User: Here is the target, UPF0342 protein OEOE_0901 from Oenococcus: MATLFDQAKLMARELQDSDEFKQLSTALAKVRADQEANSAFHDFQVAQKEIQELQSKGEEPKPEQIQRWQTTAQKAQQLKPIKDLSVVEQNLNNMLGEVNEIITAPLNELYLNN

And the starting nanobody: EVQLVESGGGLVQPGGSLRLSCAASGRTFSLGMMAWFRQAPGQEREFVAGIFINLRLKLYADSVRGRFTNSRDNSKNTLYLQMNSLRAEDTAVYYCAAARKFGFFGYDEPDYYDYWGQGTLVTVSS

Folding the sequences together gives this model.
């Protein structure tokens, strides 16, 4: 167990040093530094939190809450700092997907060989 | 590594209904978003409807809200699009799309999606 978790900590450090992570950190800083983008991002986060709180209670969001989520997301993504954020998020998603495939491959092999 | 297969397209009269299906197979555990896009001749692909799977959040383009209903069968990894009150301008090839996720912005753009089906034609004509 110490060896597996030690390797995971090393992976986390490598992630923090990756170009993808640095680009994400920079993109988030630019969103926070742009008054319009920061405000739009905040409005979306509020709508998102509302949905998540209802989901945690097992409740369905009302149509108005869904439309507010969608409207705030669409408004935010019109702004250049948010568009730039979306691109770097996609790059990081691709990298993490590849890492996950490497980590889970032995499990897939185990089921195939049984 | 994820395969998407659409079905259910066809010819229908204005005011009619169709139900599209998209079966997902392969390594579907990493999917966070599934969506329907459509492309009419000479047009760009446009977002129609989608579901953020973990939020169970159903989204619609303004042009179809109230007429189309998307849903997902959790047990079959299948996305559905119920299309009611069809109009001539709904004529298009409909595509199923899926994405691995931790971000939300850009969900209505084709570049957001990692996997695509081959499409199913819907023709609304008298």
């Amino acid at each position: 167990m110490a060896t597996l978790f030690d390797q995971a900590k090393l992976m986390a450090r490598e992630l923090q040093d990756s170009d993808e992570f640095k680009q994400l950190s920079t993109a988030l800083a630019k969103v926070r530094a742009d008054q319009e983008a920061n405000s739009a991002f905040h409005d979306f986060q509020v709508a998102q939190k509302e949905i998540q709180e209802l989901q945690s209670k097992g409740e369905e969001p009302k149509p108005e809450q869904i439309q507010r989520w969608q409207t705030t997301a669409q408004k935010a993504q019109q702004l250049k700092p948010i568009k730039d954020l979306s691109v770097v998020e996609q790059n990081l998603n691709n990298m993490l997907g590849e890492v996950n495939e490497i980590i889970t491959a032995p499990l897939n092999e185990l089921y195939l060989n049984n | 590594e994820v395969q998407l297969v659409e079905s259910g397209g066809g010819l229908v009269q204005p005011g009619g209904s169709l139900r599209l299906s998209c079966a997902a197979s392969g390594r579907t555990f990493s999917l966070g978003m599934m969506a329907w896009f459509r492309q009419a001749p000479g047009q760009e692909r446009e977002f129609v409807a989608g579901i953020f799977i973990n939020l169970r959040l159903k989204l619609y383009a303004d042009s179809v809200r109230g007429r189309f209903t998307n849903s997902r069968d959790n047990s079959k990894n299948t996305l559905y699009l119920q299309m009611n009150s069809l109009r001539a301008e709904d004529t298009a090839v409909y595509y199923c799309a899926a994405a691995r996720k931790f971000g939300f912005f850009g969900y209505d753009e084709p570049d957001y999606y990692d996997y695509w089906g081959q499409g199913t034609l819907v023709t609304v004509s008298s």

Where do they meet?

Model: On a mostly helical target surface, where F41, F44 and W69 lie among many glutamines. Numbering is sequential along each chain, not an antibody scheme. All structures and effects on binding here are computed, not measured.

User: Binder N54's backbone hydrogen-bonds to target Q55, K101 grazes target N93, and F104 lies against target F44, Q48 and W69. Would N54->K/K101->R/F104->Y be expected to raise or lower binding?

Model: Raise it, most likely, so this mutant becomes the current lead. Y104 keeps the ring's contacts and adds a hydrogen bond to target Q48, R101 reaches target Q90 and N93, and K54 only brushes target Q55. The added CDR3 contacts plausibly explain the gain, though neither substitution is isolated.

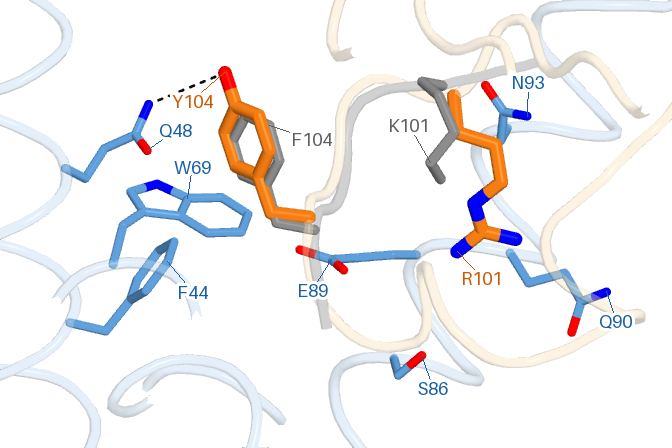
F104->Y and K101->R (old side chains gray, new orange) beside target F44, Q48, W69, Q90 and N93 (blue). In every panel, a dashed line is a polar contact in that particular model; the text goes by what most predictions agree on, which may be fewer bonds.

User: F102 touches target E89, L92 and N93, while Y107 touches target W69 and hydrogen-bonds to Q70. Could K54->G/F102->E/Y107->F weaken the interaction?

Model: Unlikely; predicted binding stays similar, and the lead stands. G54 has no steady contact, E102 grazes target N93, and F107 rests against target Q70 and Q74. Apparently neither the ring at 102 nor the hydroxyl at 107 is essential.

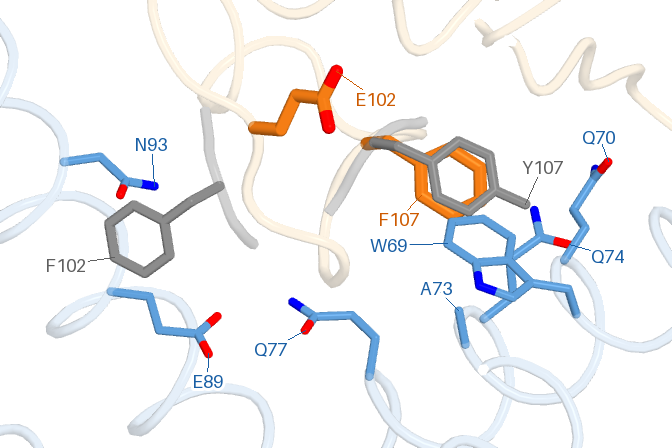
Y107->F and F102->E near target W69, Q70, Q74 and N93.

User: F52 in CDR2 touches target W69, and G106's backbone hydrogen-bonds to target Q77. Does F52->I/G106->P/Y107->D make the binder stick better?

Model: No, predicted binding is far worse, with no reliable pose. Removing two rings from around target W69 may be responsible, or proline may distort CDR3.

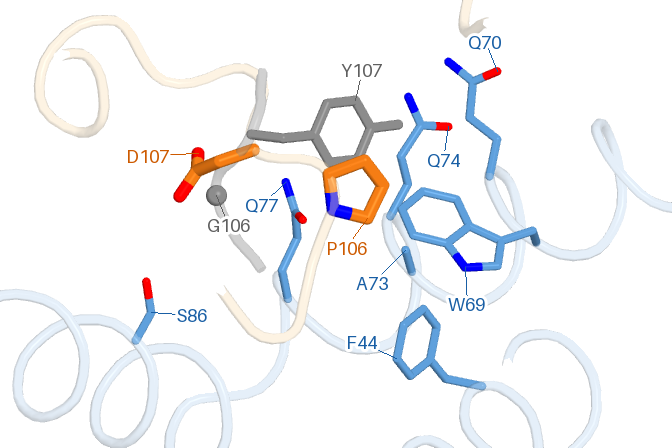
G106->P and Y107->D overlaid on the lead's pose, near target W69, Q70 and Q77.

User: R56 forms a salt bridge with target E60, L57 touches target I66 and W69, K58 grazes target I66, and D108 hydrogen-bonds to target Q77. Does R56->Y/L57->I/K58->Y/D108->T give better affinity than the current lead?

Model: No, poorer predicted affinity. I57, Y58 and T108 keep those contacts, but the salt bridge goes, as does Y104's hydrogen bond to target Q48. Either loss might contribute.

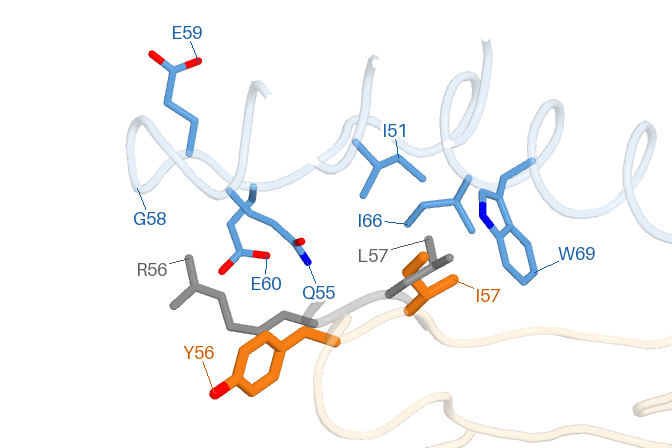
L57->I and R56->Y near target I51, E60, I66 and W69.

User: L55 touches target I51 and Q52, and F105 nestles among target F41, F44, A73, A76, Q77, I82 and L85. Would L55->W/F105->V/Y107->H make a poorer binder?

Model: Yes, a far poorer one in the predictions, which cannot place it confidently. Valine is probably too small for that largely hydrophobic pocket, though the other substitutions may also hurt.

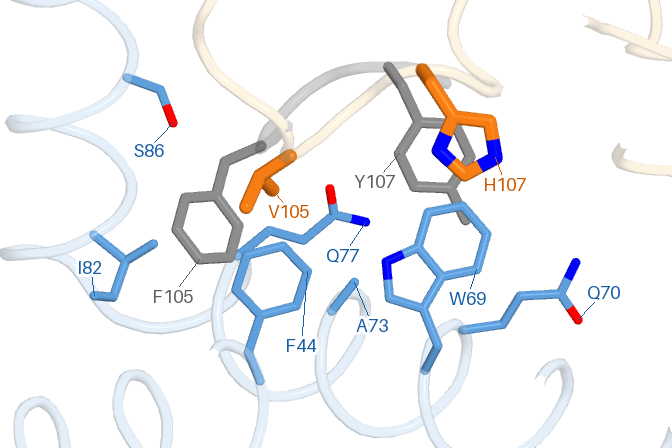
F105->V and Y107->H near target F44, W69, Q70 and I82.

User: L59 lies against target W69 and Q70. Does L57->M/L59->F/D108->E compromise binding?

Model: Yes, the predicted loss is large. No dependable pose emerges, so contacts cannot explain why such conservative substitutions cost so much.

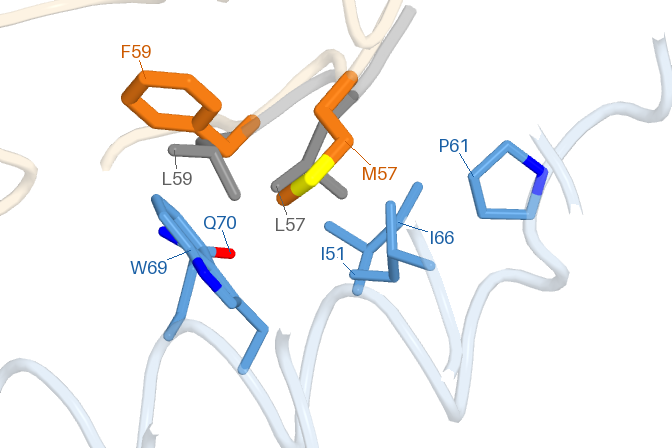
L57->M and L59->F near target I66, W69 and Q70.

User: Binder F29 and A99 make no steady contact, and F102 still touches target E89, L92 and N93. Should F29->S/A99->S/F102->K raise or lower binding?

Model: It is predicted to raise it, and this mutant becomes the current lead. K102 keeps only target N93, neither serine makes steady contact, and Y107 regains a hydrogen bond to target Q74, while R56 loses its salt bridge. Lysine may suit the nearby acidic target E89, but the contacts offer no clear explanation.

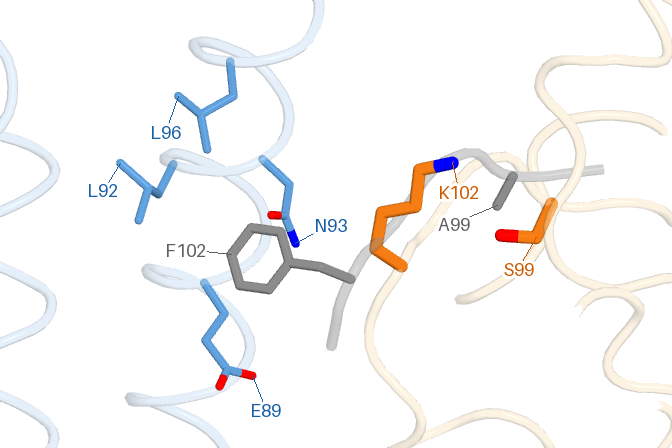
F102->K and A99->S with target E89, L92 and N93.

User: L57 now touches target I51, I66 and W69, and Y104 still hydrogen-bonds to target Q48. Could L57->K/K102->F/Y104->V weaken the interaction?

Model: Yes, it is expected to weaken it greatly, leaving no credible pose. Lysine would bring charge into a hydrophobic patch, and valine lacks both tyrosine's ring and its hydroxyl.

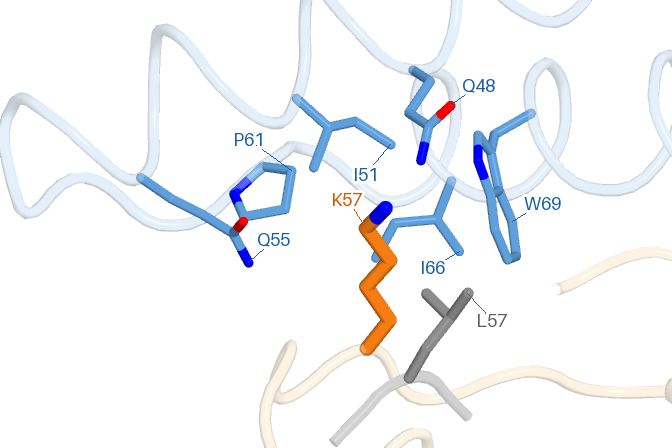
L57->K near target I51, I66 and W69.

User: Binder G32 and Y113 lack steady contacts. G106 hydrogen-bonds to target Q77, and D108 to target Q74 and Q77. Does G32->Q/G106->L/D108->N/Y113->F make it stick better?

Model: Yes, predicted binding improves, making this the current lead. L106 keeps the backbone hydrogen bond and adds packing against target Q77, which may explain the gain. Binder N108 bonds only to target Q77, while Q32 and F113 still lack steady contacts.

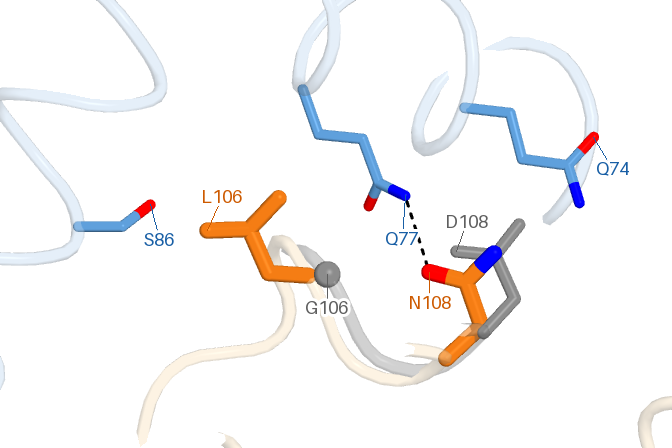
D108->N and G106->L near target Q74, Q77 and S86.

User: R56 now rests against target E60, K102 against target N93, and Y104 against target F44, Q48 and W69. Does R56->K/K102->F/Y104->F give better affinity?

Model: No, computed affinity is poorer. Both phenylalanines keep the packing, but F104 cannot hydrogen-bond to target Q48, and K56 loses contact. The missing hydroxyl is a plausible cause.

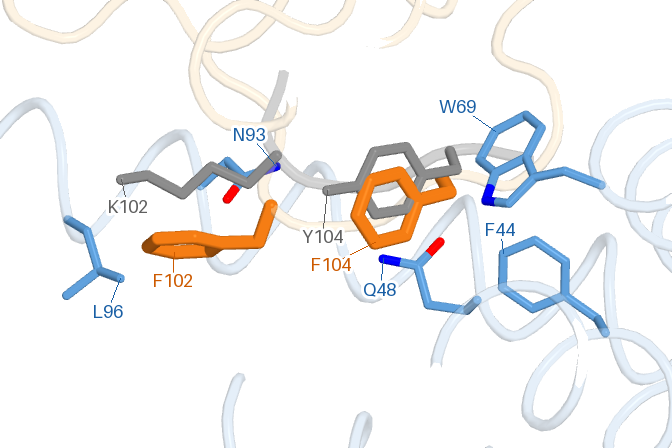
Y104->F and K102->F near target F44, Q48, W69 and N93.

User: F52 and Y107 both touch target W69, and F105 fills the pocket by target F41 and F44. With F52->Y/F105->T/Y107->N, would the binder be poorer?

Model: Yes, far poorer by prediction, with no trustworthy pose. Small polar side chains probably cannot replace the packing of two CDR3 rings.

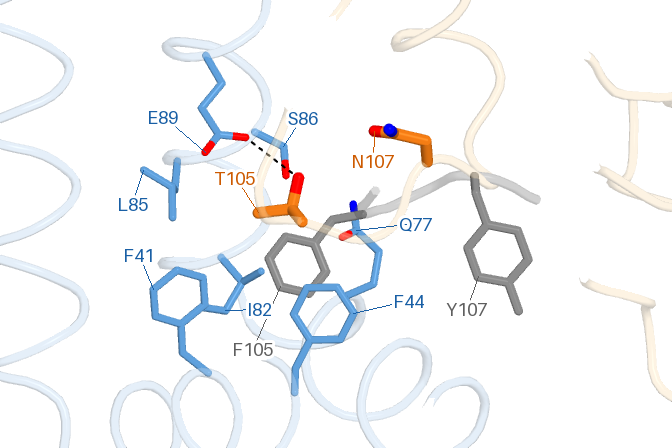
F105->T and Y107->N with target F41, F44, Q77 and I82.

User: K54 grazes target Q55, L59 touches target W69 and Q70, and F105 occupies its pocket. Does K54->Y/L59->N/F105->M compromise binding?

Model: Yes, modelled binding falls sharply, and the pose is unresolved. Asparagine gives up hydrophobic surface, and flexible methionine may fill the pocket less well than a ring.

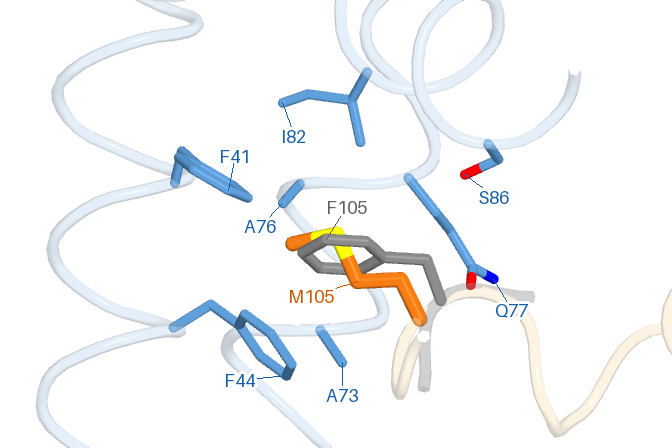
F105->M among target F41, F44, A76 and I82.

User: Given F52's contact with target W69 and Y104's bond to target Q48, would F52->W/K54->Y/R56->K/Y104->F raise or lower binding?

Model: Lower it, the predictions suggest. W52 still touches target W69 and Y54 grazes target Q55, but the contact with target E60 and the bond to target Q48 disappear. Both mutants carrying R56->K/Y104->F fare worse, implicating that pair without separating its members.

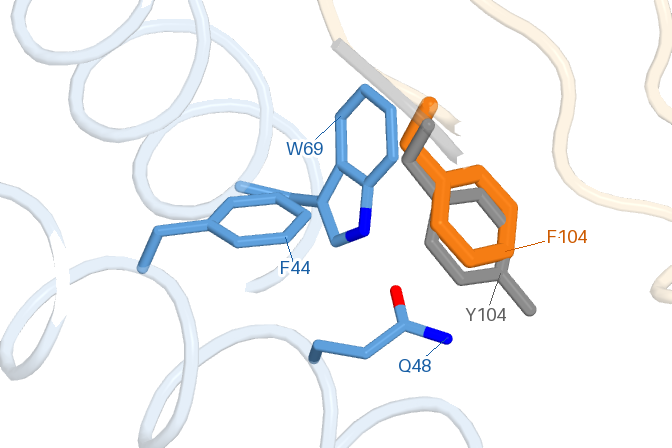
Y104->F beside target F44, Q48 and W69.

User: R27 grazes target N108, L57 touches target I66 and W69, and the binder's own N108 bonds to target Q77. Does R27->N/K54->Y/L57->F/N108->D improve affinity?

Model: No, expected affinity is poorer. N27 makes no steady contact, D108 keeps its bond, and F57 adds target I51, while L55 loses its packing against target I51 and Q52. The larger ring may shift CDR2.

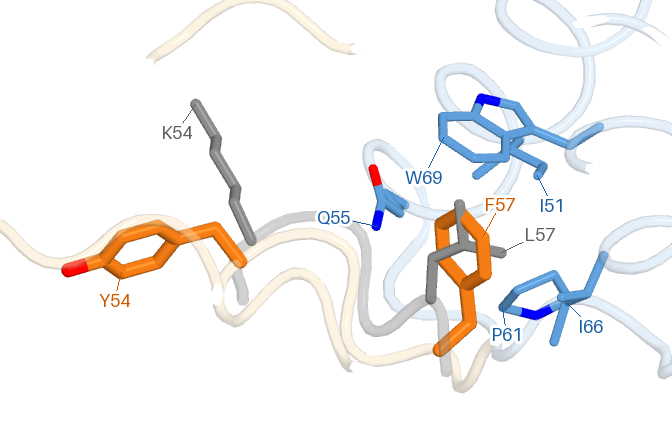
L57->F and K54->Y near target I51, Q55, I66 and W69.

User: F52 and Y107 flank target W69, R56 meets target E60, and F105 sits in the pocket. Could F52->L/R56->N/F105->L/Y107->T weaken the interaction?

Model: Yes, the predicted weakening is severe, with no convincing pose. Losing three aromatic rings together probably removes too much packing.

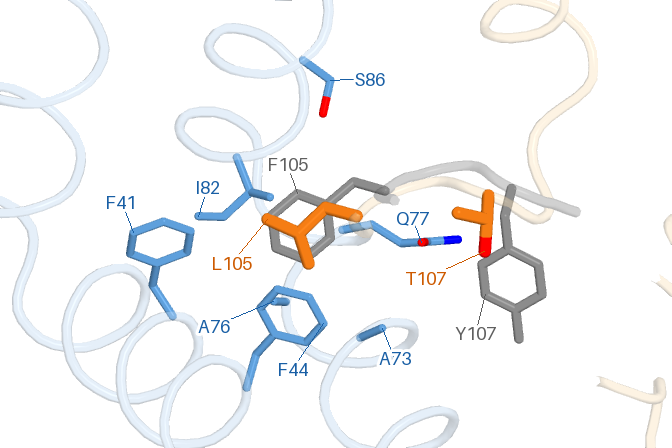
F105->L and Y107->T with target F41, F44, Q77 and I82.

User: L55 touches target I51 and Q52, L59 target W69 and Q70, and F105 target F41, F44, A76, Q77 and I82. Does L55->F/L59->F/F105->L make it stick better?

Model: No, computed binding is far worse. F55 gains contacts and F59 keeps its partners, but L105 reaches only target F44, A73 and Q77. Y104 also loses target F44 and its bond to Q48. Extra CDR2 contact seemingly cannot offset an underfilled pocket.

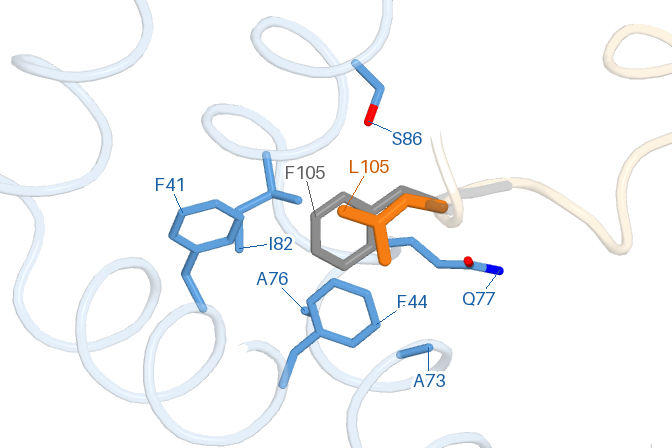
F105->L among target F41, F44, A73, Q77 and I82.

User: Which design is best overall?

Model: The one combining N54->K/K101->R/F104->Y, F29->S/A99->S/F102->K and G32->Q/G106->L/D108->N/Y113->F. It has a confidently modelled interface and is predicted to bind far better than the start: EVQLVESGGGLVQPGGSLRLSCAASGRTSSLQMMAWFRQAPGQEREFVAGIFIKLRLKLYADSVRGRFTNSRDNSKNTLYLQMNSLRAEDTAVYYCAASRRKGYFLYNEPDYFDYWGQGTLVTVSS

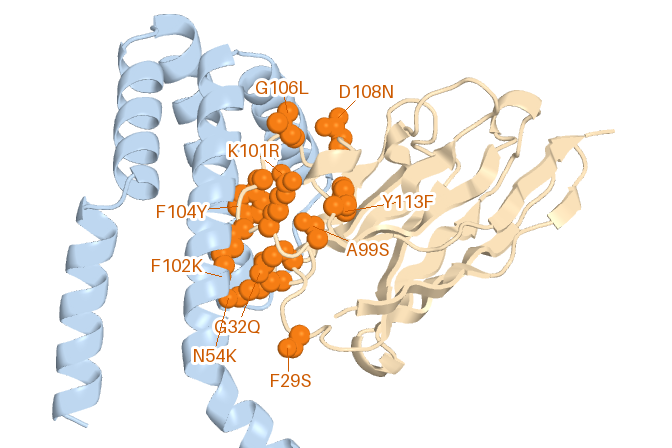
The final complex, target pale blue and binder pale orange, with side chains that differ from the start as orange spheres.

User: What does this target want from a binder?

Model: The predictions favor an aromatic core edged by hydrogen bonds to glutamines. In CDR3, that means phenylalanine at 105, filling the pocket of target F41, F44, A76 and I82, and tyrosine at 104, bonding to target Q48. Position 107 suits tyrosine or perhaps phenylalanine. Around them, L106 and N108 bond to target Q77, R101 bonds to target Q90, and 102 needs no ring.

In CDR2, they favor F52, L57 and L59 around target W69, with L55 against target I51 and Q52.

They disfavor replacing the rings at 52, 104, 105 or 107 with smaller side chains, dropping the hydroxyl at 104, and putting bulkier or polar residues in place of the CDR2 leucines. Every mutant combines several substitutions, so each single-position preference remains an inference.